# Designing a nanobody against glucose 1-dehydrogenase

A methionine, flexible and hydrophobic, sits in a surface loop of glucose 1-dehydrogenase from Pseudomonadota. Together with nearby phenylalanines and an arginine, it forms part of the site addressed here by a 118-residue nanobody. All structures and outcomes below come from computation, and none has been checked by experiment.

Target: MDRLAGKVALVTGGARGIGEGIVRRFVAEGAKVMITDILDAEGQALADELGAAAQFVHHDVTSAEEWAAAIAATEAAFGMLDTLVNNAGVLFFSGFEQYTPQQIDTLIDVNLKGVILGCQLAIPAIERAGGGAIVNMSSADGIAGANAVSVYCATKFAVRGLTKALALELGPRKIRVNSIHPGGIFTPLANPMNVTKEVYDRNYWIYPAQYAGEPKDIAAAAAYLASEDARYCMGTELSVDGGMNAGHYYMGLPGSPTPPAA

Starting nanobody: QVQLVESGGGLVQAGGSLRLSCAASGSTLIFSMMGWYRQAPGKQRDFLAVILIGGPAWYADSVKGRFTISRDNAKNTAYLQMNSLKVEDTAVYYCAAARVLSDEDHYWGQGTQVTVSS

In silico complex, binder last:
């Protein structure tokens, strides 16, 4: 069944990676999608590939003006907007004391302020549509911390808290708000040196799945949360992390993973 | 401006060892991946090894068991320990590094010559 038939979604960071996976899945399930990103060539190419079901608009999520323009473009193209996916994000690995003020600003502005602005500015359009859903991309690092990504963790924990507060405020107004918490996902962004998936998966031997996830794994979760099947999900944290945050292994006990051959 | 500078190359006899270093400057960021490639005269640049920020490493079959990649994140430096060198290992060795998320930034060093004599 086309679970998203009649829905119109705006997906930030939709030009590649997880965002592209979400866009493709939403179109495959019957949605119309406004793809937004700063990656104009990739975003337009994806829209061209998907035909009448998708369009692309340039969108810096830190800009309230560009949010207003992206929402207006969505309503102009498809007649409504009832689904928002806040997927755009940035990650910097650093020792905590080594982050520059500019790096800190970028993390907060993209990962947190961009989500806040998107939620604020999309609400009127979603209400015009008669209600709908907001899906906020957090991270496994928004539930448990990881060293070398301290400021990123702070932003992803904050997105989780925002999601819960907005679920309470917007539920009576027929808008559901939920977050997704991906683990390691094999994407061009996470694999800038273009190693094979087999090589990349060796990094994940210590987790239950023992391989990195793919954009389609996250896209399935996003499609569920955007659909009427998720009508009772309000303020939920959907982990799609291959078991990364399920707990710890005691090595040598049943189920303990074995390091891959060198 | 990010710069990668390789060092530790030179002339070595077959069966010998060298340790290459790749120091990064111009950024406080820890790279998600650091790696080594080489290019022999008249050949394409070949992948040798990559090491992820958390320490896992992967090697091309041609060097597995002989080469070891490591990194010191505090110094923003990657190393390649090359043992049991063969004449076929003669090449210019390049360091590469990548950042994650938002842009696909790949950085290359200028290269360091390794010459293995028989």
């Amino acid at each position: 069944m086309d679970r998203l038939a009649g829905k119109v979604a705006l997906v930030t960071g939709g030009a590649r990676g997880i965002g592209e996976g979400i866009v493709r899945r939403f179109v495959a399930e019957g949605a119309k999608v406004m793809i937004t990103d700063i990656l104009d060539a990739e975003g337009q190419a994806l829209a061209d590939e998907l035909g009448a079901a998708a369009q692309f608009v340039h969108h810096d999520v830190t800009s309230a003006e560009e949010w207003a323009a992206a929402i207006a473009a969505t309503e102009a193209a498809f007649g409504m907007l009832d689904t928002l996916v806040n997927n755009a994000g940035v990650l910097f690995f650093s020792g905590f004391e080594q982050y520059t003020p500019q790096q800190i600003d970028t993390l907060i502005d993209v990962n947190l302020k961009g989500v806040i602005l998107g939620c604020q500015l999309a609400i009127p359009a979603i209400e015009r549509a008669g209600g709908g859903a907001i899906v906020n991309m957090s991270s496994a690092d928004g539930i448990a911390g990881a060293n070398a990504v301290s400021v990123y963790c702070a932003t992803k924990f904050a997105v989780r808290g925002l999601t819960k507060a907005l679920a309470l405020e917007l539920g009576p107004r027929k808008i559901r708000v939920n977050s997704i918490h991906p683990g390691g996902i094999f994407t061009p962004l996470a694999n800038p040196m273009n190693v094979t998936k087999e090589v990349y998966d060796r990094n994940y031997w210590i987790y239950p799945a023992q391989y990195a996830g793919e954009p389609k794994d996250i896209a399935a979760a996003a499609a569920y949360l955007a659909s009427e099947d998720a009508r009772y999900c309000m303020g939920t944290e959907l982990s799609v992390d291959g078991g990364m945050n399920a707990g710890h292994y005691y090595m040598g006990l049943p189920g303990s993973p074995t390091p891959p051959a060198a | 401006q990010v710069q990668l500078v390789e060092s530790g190359g030179g002339l070595v006899q077959a069966g010998g060892s060298l340790r290459l270093s790749c120091a990064a400057s111009g950024s406080t960021l820890i790279f998600s991946m650091m790696g080594w490639y080489r290019q022999a005269p008249g050949k394409q640049r070949d992948f040798l090894a990559v090491i992820l920020i958390g320490g896992p490493a992967w090697y091309a079959d041609s060097v597995k068991g002989r080469f070891t990649i490591s990194r010191d994140n505090a110094k923003n430096t990657a190393y390649l320990q090359m043992n049991s060198l063969k004449v076929e290992d003669t090449a210019v060795y390049y360091c590469a590094a990548a950042r994650v998320l938002s842009d696909e930034d790949h950085y290359w060093g200028q290269g360091t010559q390794v010459t293995v004599s028989s």

Numbering is sequential along each chain and follows no antibody convention. Mutations are always in the nanobody, whose binding loops are CDR1, CDR2 and CDR3. Each trial modifies the running best, initially the starting design.

## Trial 1

Q: Met33 in CDR1 rests against the target's Met193 and Tyr200. What does M33F do?

A: The variant is less likely to bind, by the model, and is dropped. It has no reliable pose. A rigid ring may fit poorly where methionine can bend.

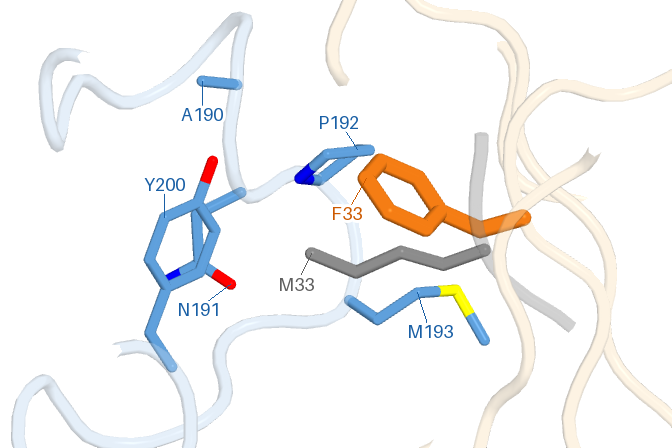
M33F near target Met193 and Tyr200, with the old side chain gray, the new one orange and target residues blue. Here and below, any dashes link polar atoms that lie close in one sampled model; the text goes by what most predictions agree on, which may be fewer bonds.

## Trial 2

Q: What about M33Y with L101K and S102V? In CDR3, Leu101 contacts target Leu91, and Ser102 grazes target Arg16.

A: The modelled interface deteriorates, so the start stays. No dependable placement emerges. Another ring at 33 is a suspect, though the CDR3 mutations could contribute.

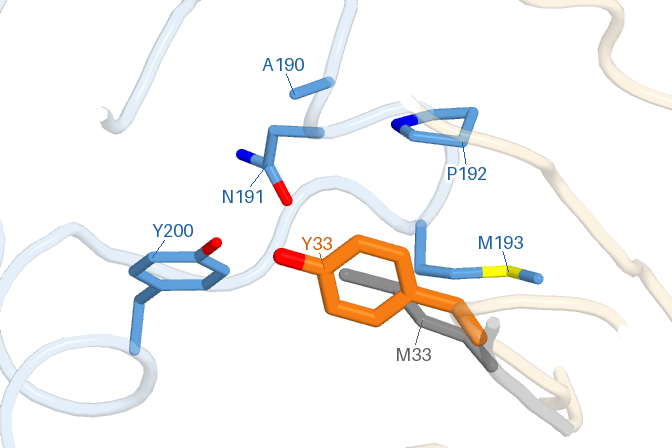
M33Y near target Pro192, Met193 and Tyr200.

## Trial 3

Q: In CDR1, Thr28 hydrogen-bonds to target Gln103 and the backbone of Gln98, while Ile30 lies against target Phe93 and Ser94. How do T28S and I30V fare alongside L101F, which replaces the leucine touching target Leu91?

A: Binding is predicted to be weaker, and the set is discarded. The pose is uncertain, leaving it open whether trimming CDR1 or enlarging position 101 is responsible.

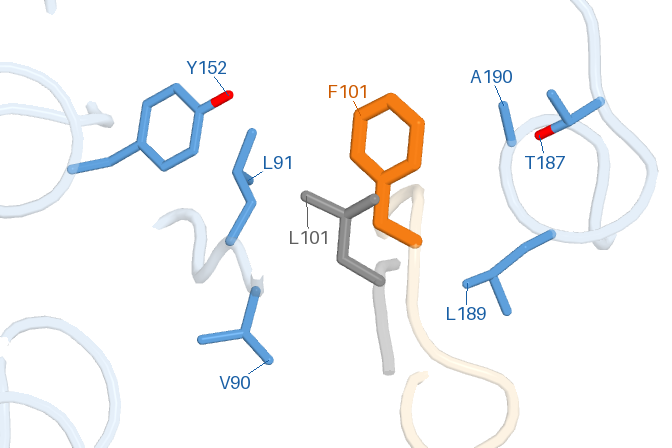
L101F near target Val90, Leu91 and Leu189.

## Trial 4

Q: Glu104 in CDR3 forms a salt bridge with target Arg16. What follows from E104I?

A: The model rates binding as less likely, and Glu104 stays. The variant cannot be placed with confidence. Isoleucine cannot pair with arginine's charge, which may matter while the rest of this loop is unchanged.

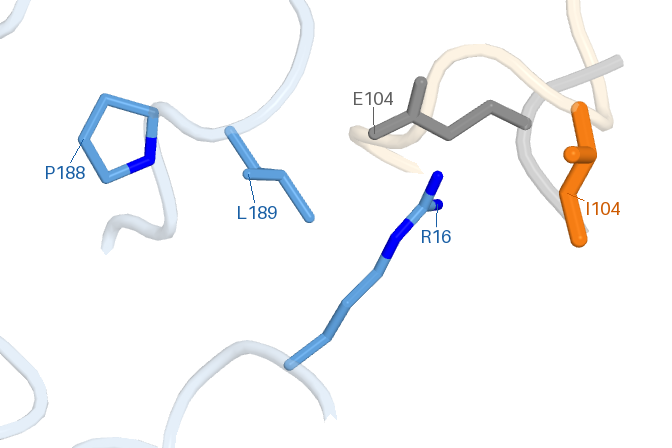
E104I near target Arg16, Pro188 and Leu189.

## Trial 5

Q: Ile30 shares a backbone hydrogen bond with target Phe93, Tyr59 in CDR2 has no steady partner, and Leu101 meets target Leu91. What happens with I30L, Y59R and L101G?

A: The modelled interface improves, making this the running best. Leu30 keeps isoleucine's contacts, Arg59 brushes target Ala262, and the backbone of Gly101 hydrogen-bonds to target Arg16. Glu104 loses its salt bridge, so that pairing is dispensable here. Glycine may let CDR3 settle differently, but no mutation is isolated.

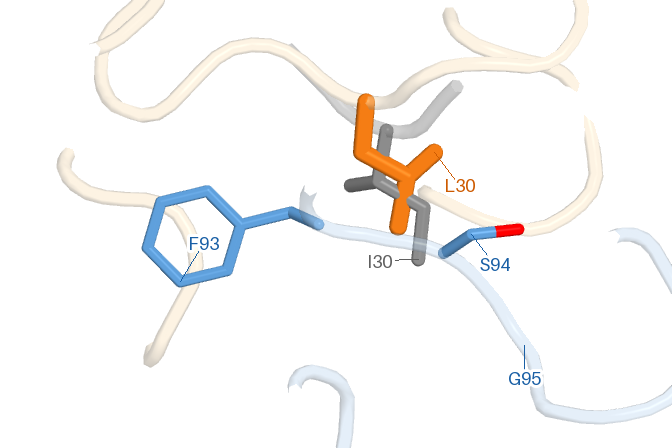
I30L beside target Phe93, Ser94 and Gly95.

## Trial 6

Q: The backbone of Ser102 now hydrogen-bonds to target Arg16. What is the effect of S102L?

A: Predicted binding is about the same, and serine stays. Leucine gives up the hydrogen bond and lies against target Val90 and Thr106, perhaps an even trade of polar contact for hydrophobic packing.

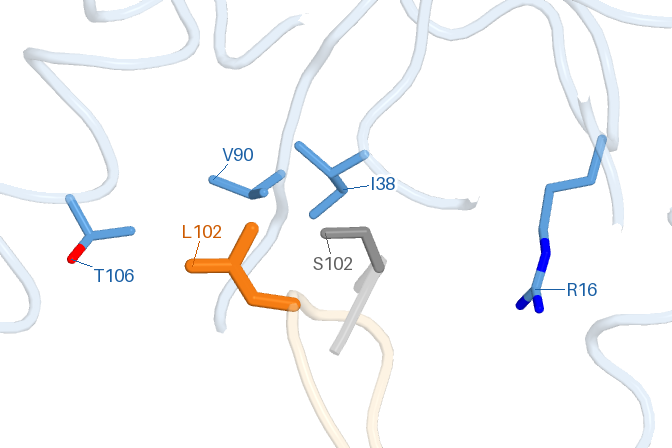
S102L among target Arg16, Val90 and Thr106.

## Trial 7

Q: Val50 in CDR2 contacts target Met193 and Val195, Ala97 in CDR3 skims that methionine, and Ser102 bonds to target Arg16. What comes of V50Y, A97F and S102E?

A: This variant is far less likely to bind, by the model, and is set aside. It finds no convincing pose. The rings may crowd target Met193, although the added charge could also hurt.

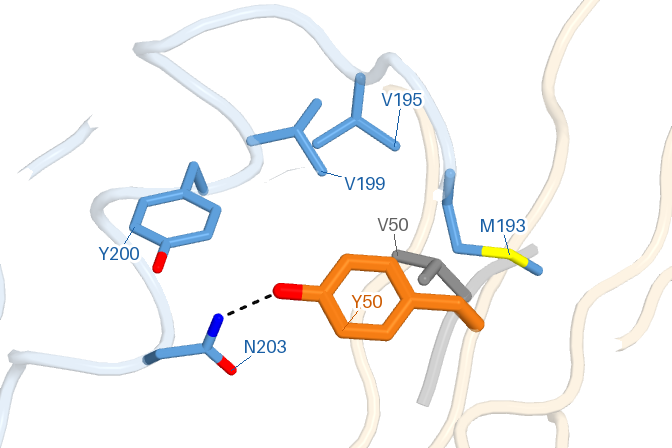
V50Y near target Met193, Val195 and Tyr200.

## Trial 8

Q: Leu30 and CDR2's Ile53 both touch target Phe93, and Gly35 in CDR1 lies at the edge of target Met193. How does the design respond to L30I, G35R and I53F?

A: The modelled interface deteriorates sharply, and the running best stands. No trustworthy pose results. Isoleucine already served at 30 in the start, so suspicion falls on burying arginine at 35 or adding bulk at 53.

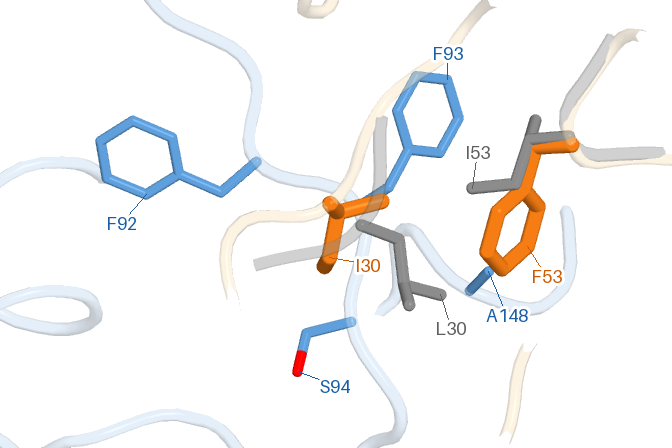
L30I and I53F near target Phe92, Phe93 and Ser94, with the variant overlaid on the earlier design's pose.

## Trial 9

Q: In CDR2, Leu52 and Pro56 each contact target Asn203. What do L52F and P56V bring?

A: The design is predicted to bind much more tightly and becomes the running best. Phe52 spreads across target Val199, Tyr200 and Asn203, while Val56 meets target Arg202 and Asn203. New hydrogen bonds join the backbone of nanobody Ala57 to target Arg202, and nanobody Arg59 and His106 to the backbones of target Ala262 and Pro192, respectively. The ring plausibly covers this helix better, and removing proline may free the neighboring backbone; their separate effects are unknown.

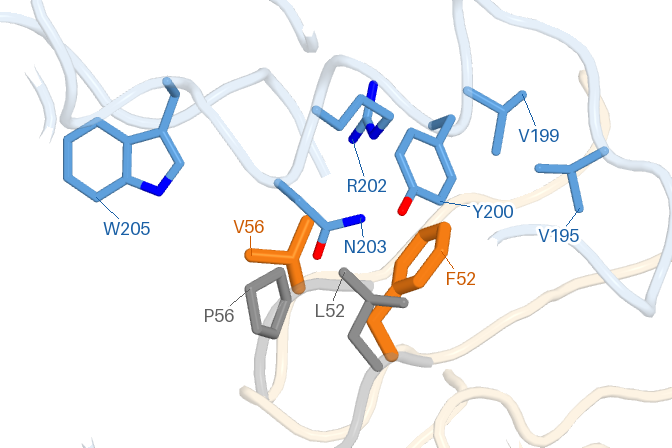
L52F and P56V against target Val199, Tyr200, Arg202 and Asn203.

## Trial 10

Q: Ala98 in CDR3 presses against target Pro192 and Met193. Where does A98G lead?

A: Binding becomes more likely, by the model, and glycine is carried forward. It touches the same residues only lightly. The contacts do not explain the gain, though losing the methyl group might relieve crowding.

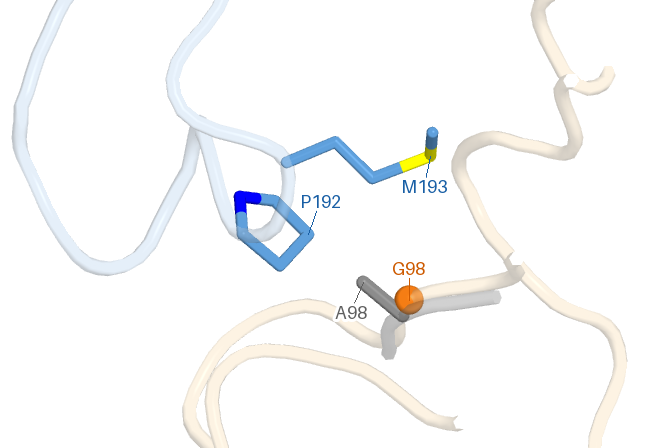
A98G beside target Pro192 and Met193.

## Trial 11

Q: In CDR3, Ser102 now grazes target Leu189, Glu104 has no lasting contact, and Asp105 skims target Pro192. What results from S102I, E104A and D105E?

A: The modelled interface improves, and all three are kept. Ile102 meets target Phe92, Ala104 nestles against target Leu189 and Pro192, and Glu105 remains peripheral. Nanobody Val100 also reaches target Leu189, while Thr28 loses its bond to target Gln98. Nonpolar side chains probably suit this greasy patch, and unlike in trial 4, position 104 has no salt bridge to lose.

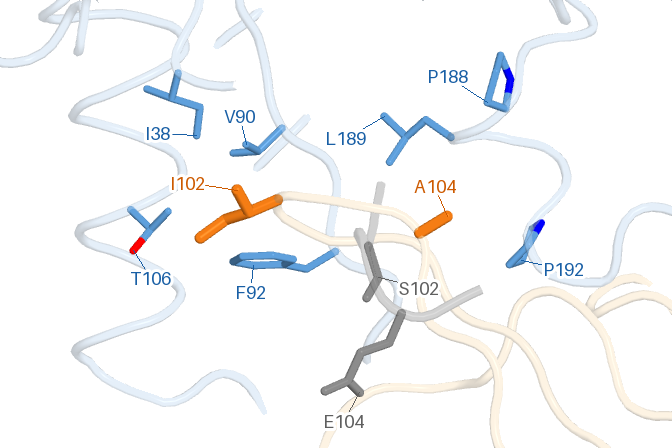
S102I and E104A near target Phe92, Leu189 and Pro192, with the old binder overlaid on the new pose.

## Trial 12

Q: Ser32 in CDR1 touches target Phe93, Val50 target Met193, and Ile102 target Phe92. How do S32D, V50I and I102P compare?

A: Weaker binding is predicted, so none is retained. Asp32 and Ile50 keep the same partners. Pro102 exchanges the Phe92 contact for a backbone hydrogen bond to target Arg16, and nanobody Val100 gains target Ala190. Lost packing, or a charge beside an aromatic ring, could explain the decline.

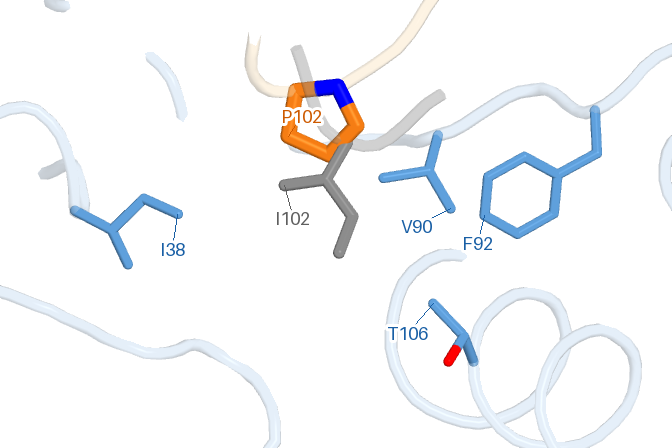
I102P near target Val90, Phe92 and Thr106.

## Trial 13

Q: Phe52 covers target Val199, Tyr200 and Asn203, Arg59 bonds to target Ala262, and Ala97 sits close to target Met193. What do F52K, R59A and A97L do?

A: The model finds binding far less likely, and the running best is unchanged. The pose is unresolved. Lysine seems a poor substitute for the ring, but the lost hydrogen bond and extra bulk at 97 may share the blame.

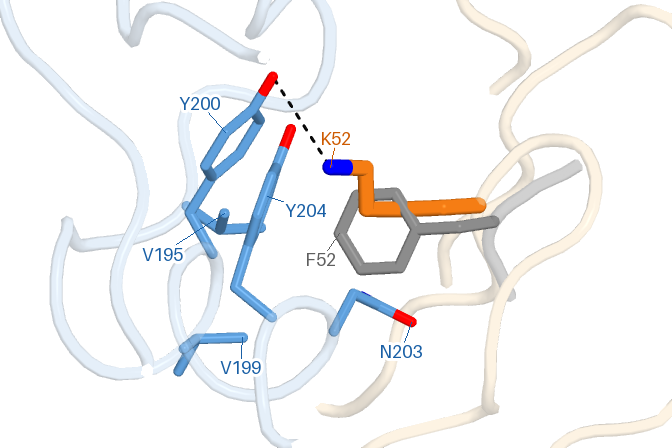
F52K near target Val199, Tyr200 and Asn203.

## Trial 14

Q: Arg99 in CDR3 makes only glancing contact with target Pro192. What happens with R99P?

A: The modelled interface deteriorates greatly, and arginine stays. Pro99 sits against target Pro192, as does nanobody His106, and framework residues Tyr37 and Phe47 gain contacts with target Met193. However, nanobody Ser32 loses target Phe93, Val100 loses target Leu189, and Ala104 loses target Pro192. Proline's constrained backbone probably reshapes the loop and shifts the interface.

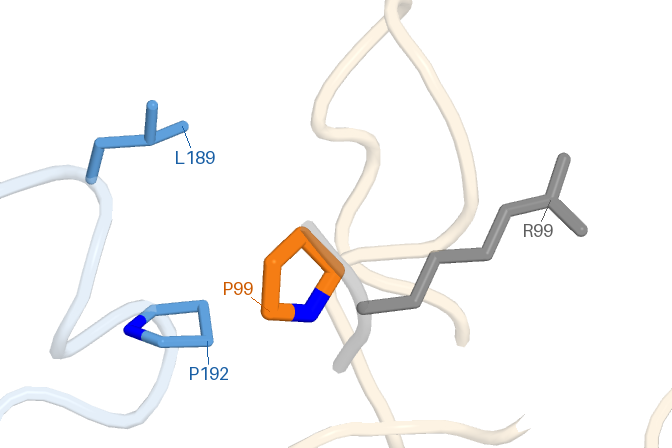
R99P near target Leu189 and Pro192.

## Trial 15

Q: Gly101 brushes target Leu91, Phe92 and Leu189, while Glu105 brushes target Pro192. What is the result of G101D with E105P?

A: The variant is predicted to bind more weakly and is dropped. Asp101 only grazes target Leu189, and Pro105 has no steady partner. Nanobody Asp103 loses a salt bridge to target Arg16, and Ala104 leaves target Leu189 and Pro192. Either mutation could disturb the loop's shape.

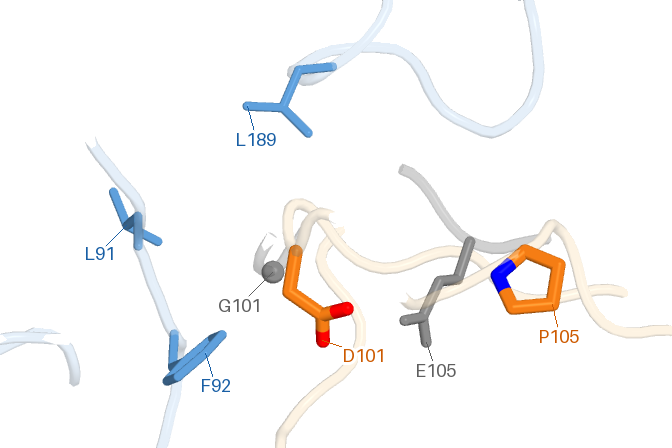
G101D and E105P, with target Leu91, Phe92 and Leu189.

## Trial 16

Q: Leu30 lies against target Phe93 and Ser94, Arg59 bonds to target Ala262, and Arg99 skims target Pro192. How do L30I, R59L and R99S fare?

A: The modelled interface is essentially level, so the running best stays. Ile30 and Ser99 preserve the old contacts, Leu59 touches target Ala262 without the hydrogen bond, and nanobody Leu29 loses target Gln103. Serine's apparent acceptability suggests that trial 14 reflects proline's geometry more than the loss of arginine.

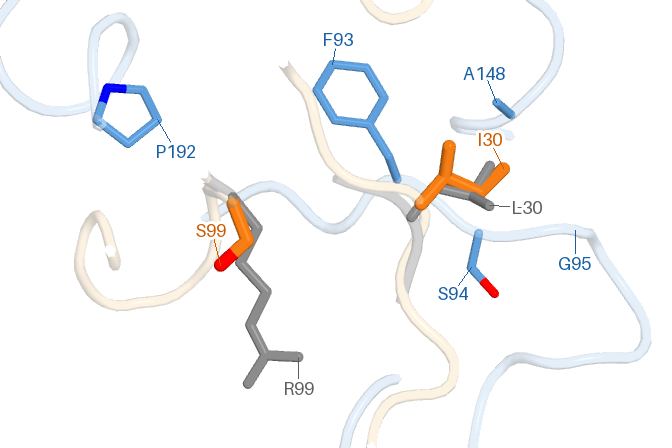
L30I and R99S near target Phe93, Ser94 and Pro192.

## The resulting design

The overall best comes from trial 11 and carries I30L, L52F, P56V, Y59R, A98G, L101G, S102I, E104A and D105E. It has a confidently modelled interface and is far more likely to bind than the start, by the model.

Final nanobody: QVQLVESGGGLVQAGGSLRLSCAASGSTLLFSMMGWYRQAPGKQRDFLAVIFIGGVAWRADSVKGRFTISRDNAKNTAYLQMNSLKVEDTAVYYCAAGRVGIDAEHYWGQGTQVTVSS

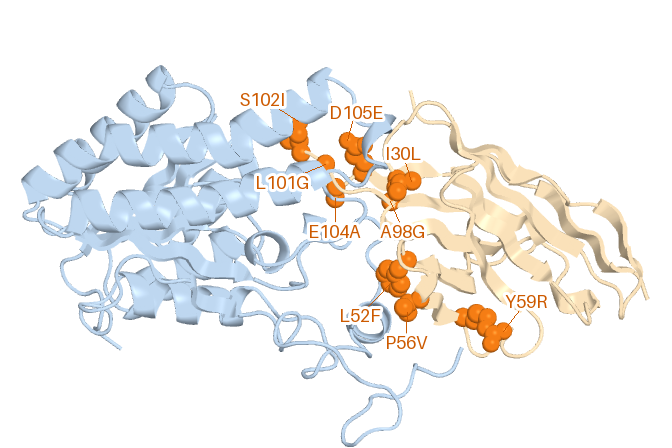
The final complex, with the target pale blue, the nanobody pale orange and side chains that differ from the start as orange spheres.

## What this target wants

The predictions favor hydrophobic coverage with room left for the target's loops. Around target Met193, they favor flexible Met33, modest Val50 and small residues at nanobody positions 35, 97 and 98, supported by framework Tyr37. At target Phe92 and Phe93, they favor the nanobody's aliphatic Leu29, Ile53, Val100 and Ile102, plus leucine or isoleucine at 30 with its backbone hydrogen bond.

Along the target helix from Val199 to Asn203, the favored pairing is aromatic Phe52 with Val56, beside Trp58. In CDR3, Gly101 and small, nonpolar Ala104 accompany a fit against target Leu189 and Pro192, while Asp103 pairs with target Arg16.

The predictions disfavor a ring at nanobody position 33 and proline at 99. Less certainly, since these mutations come in groups, they argue against bulk crowding target Met193, charges facing hydrophobic patches and prolines elsewhere in CDR3.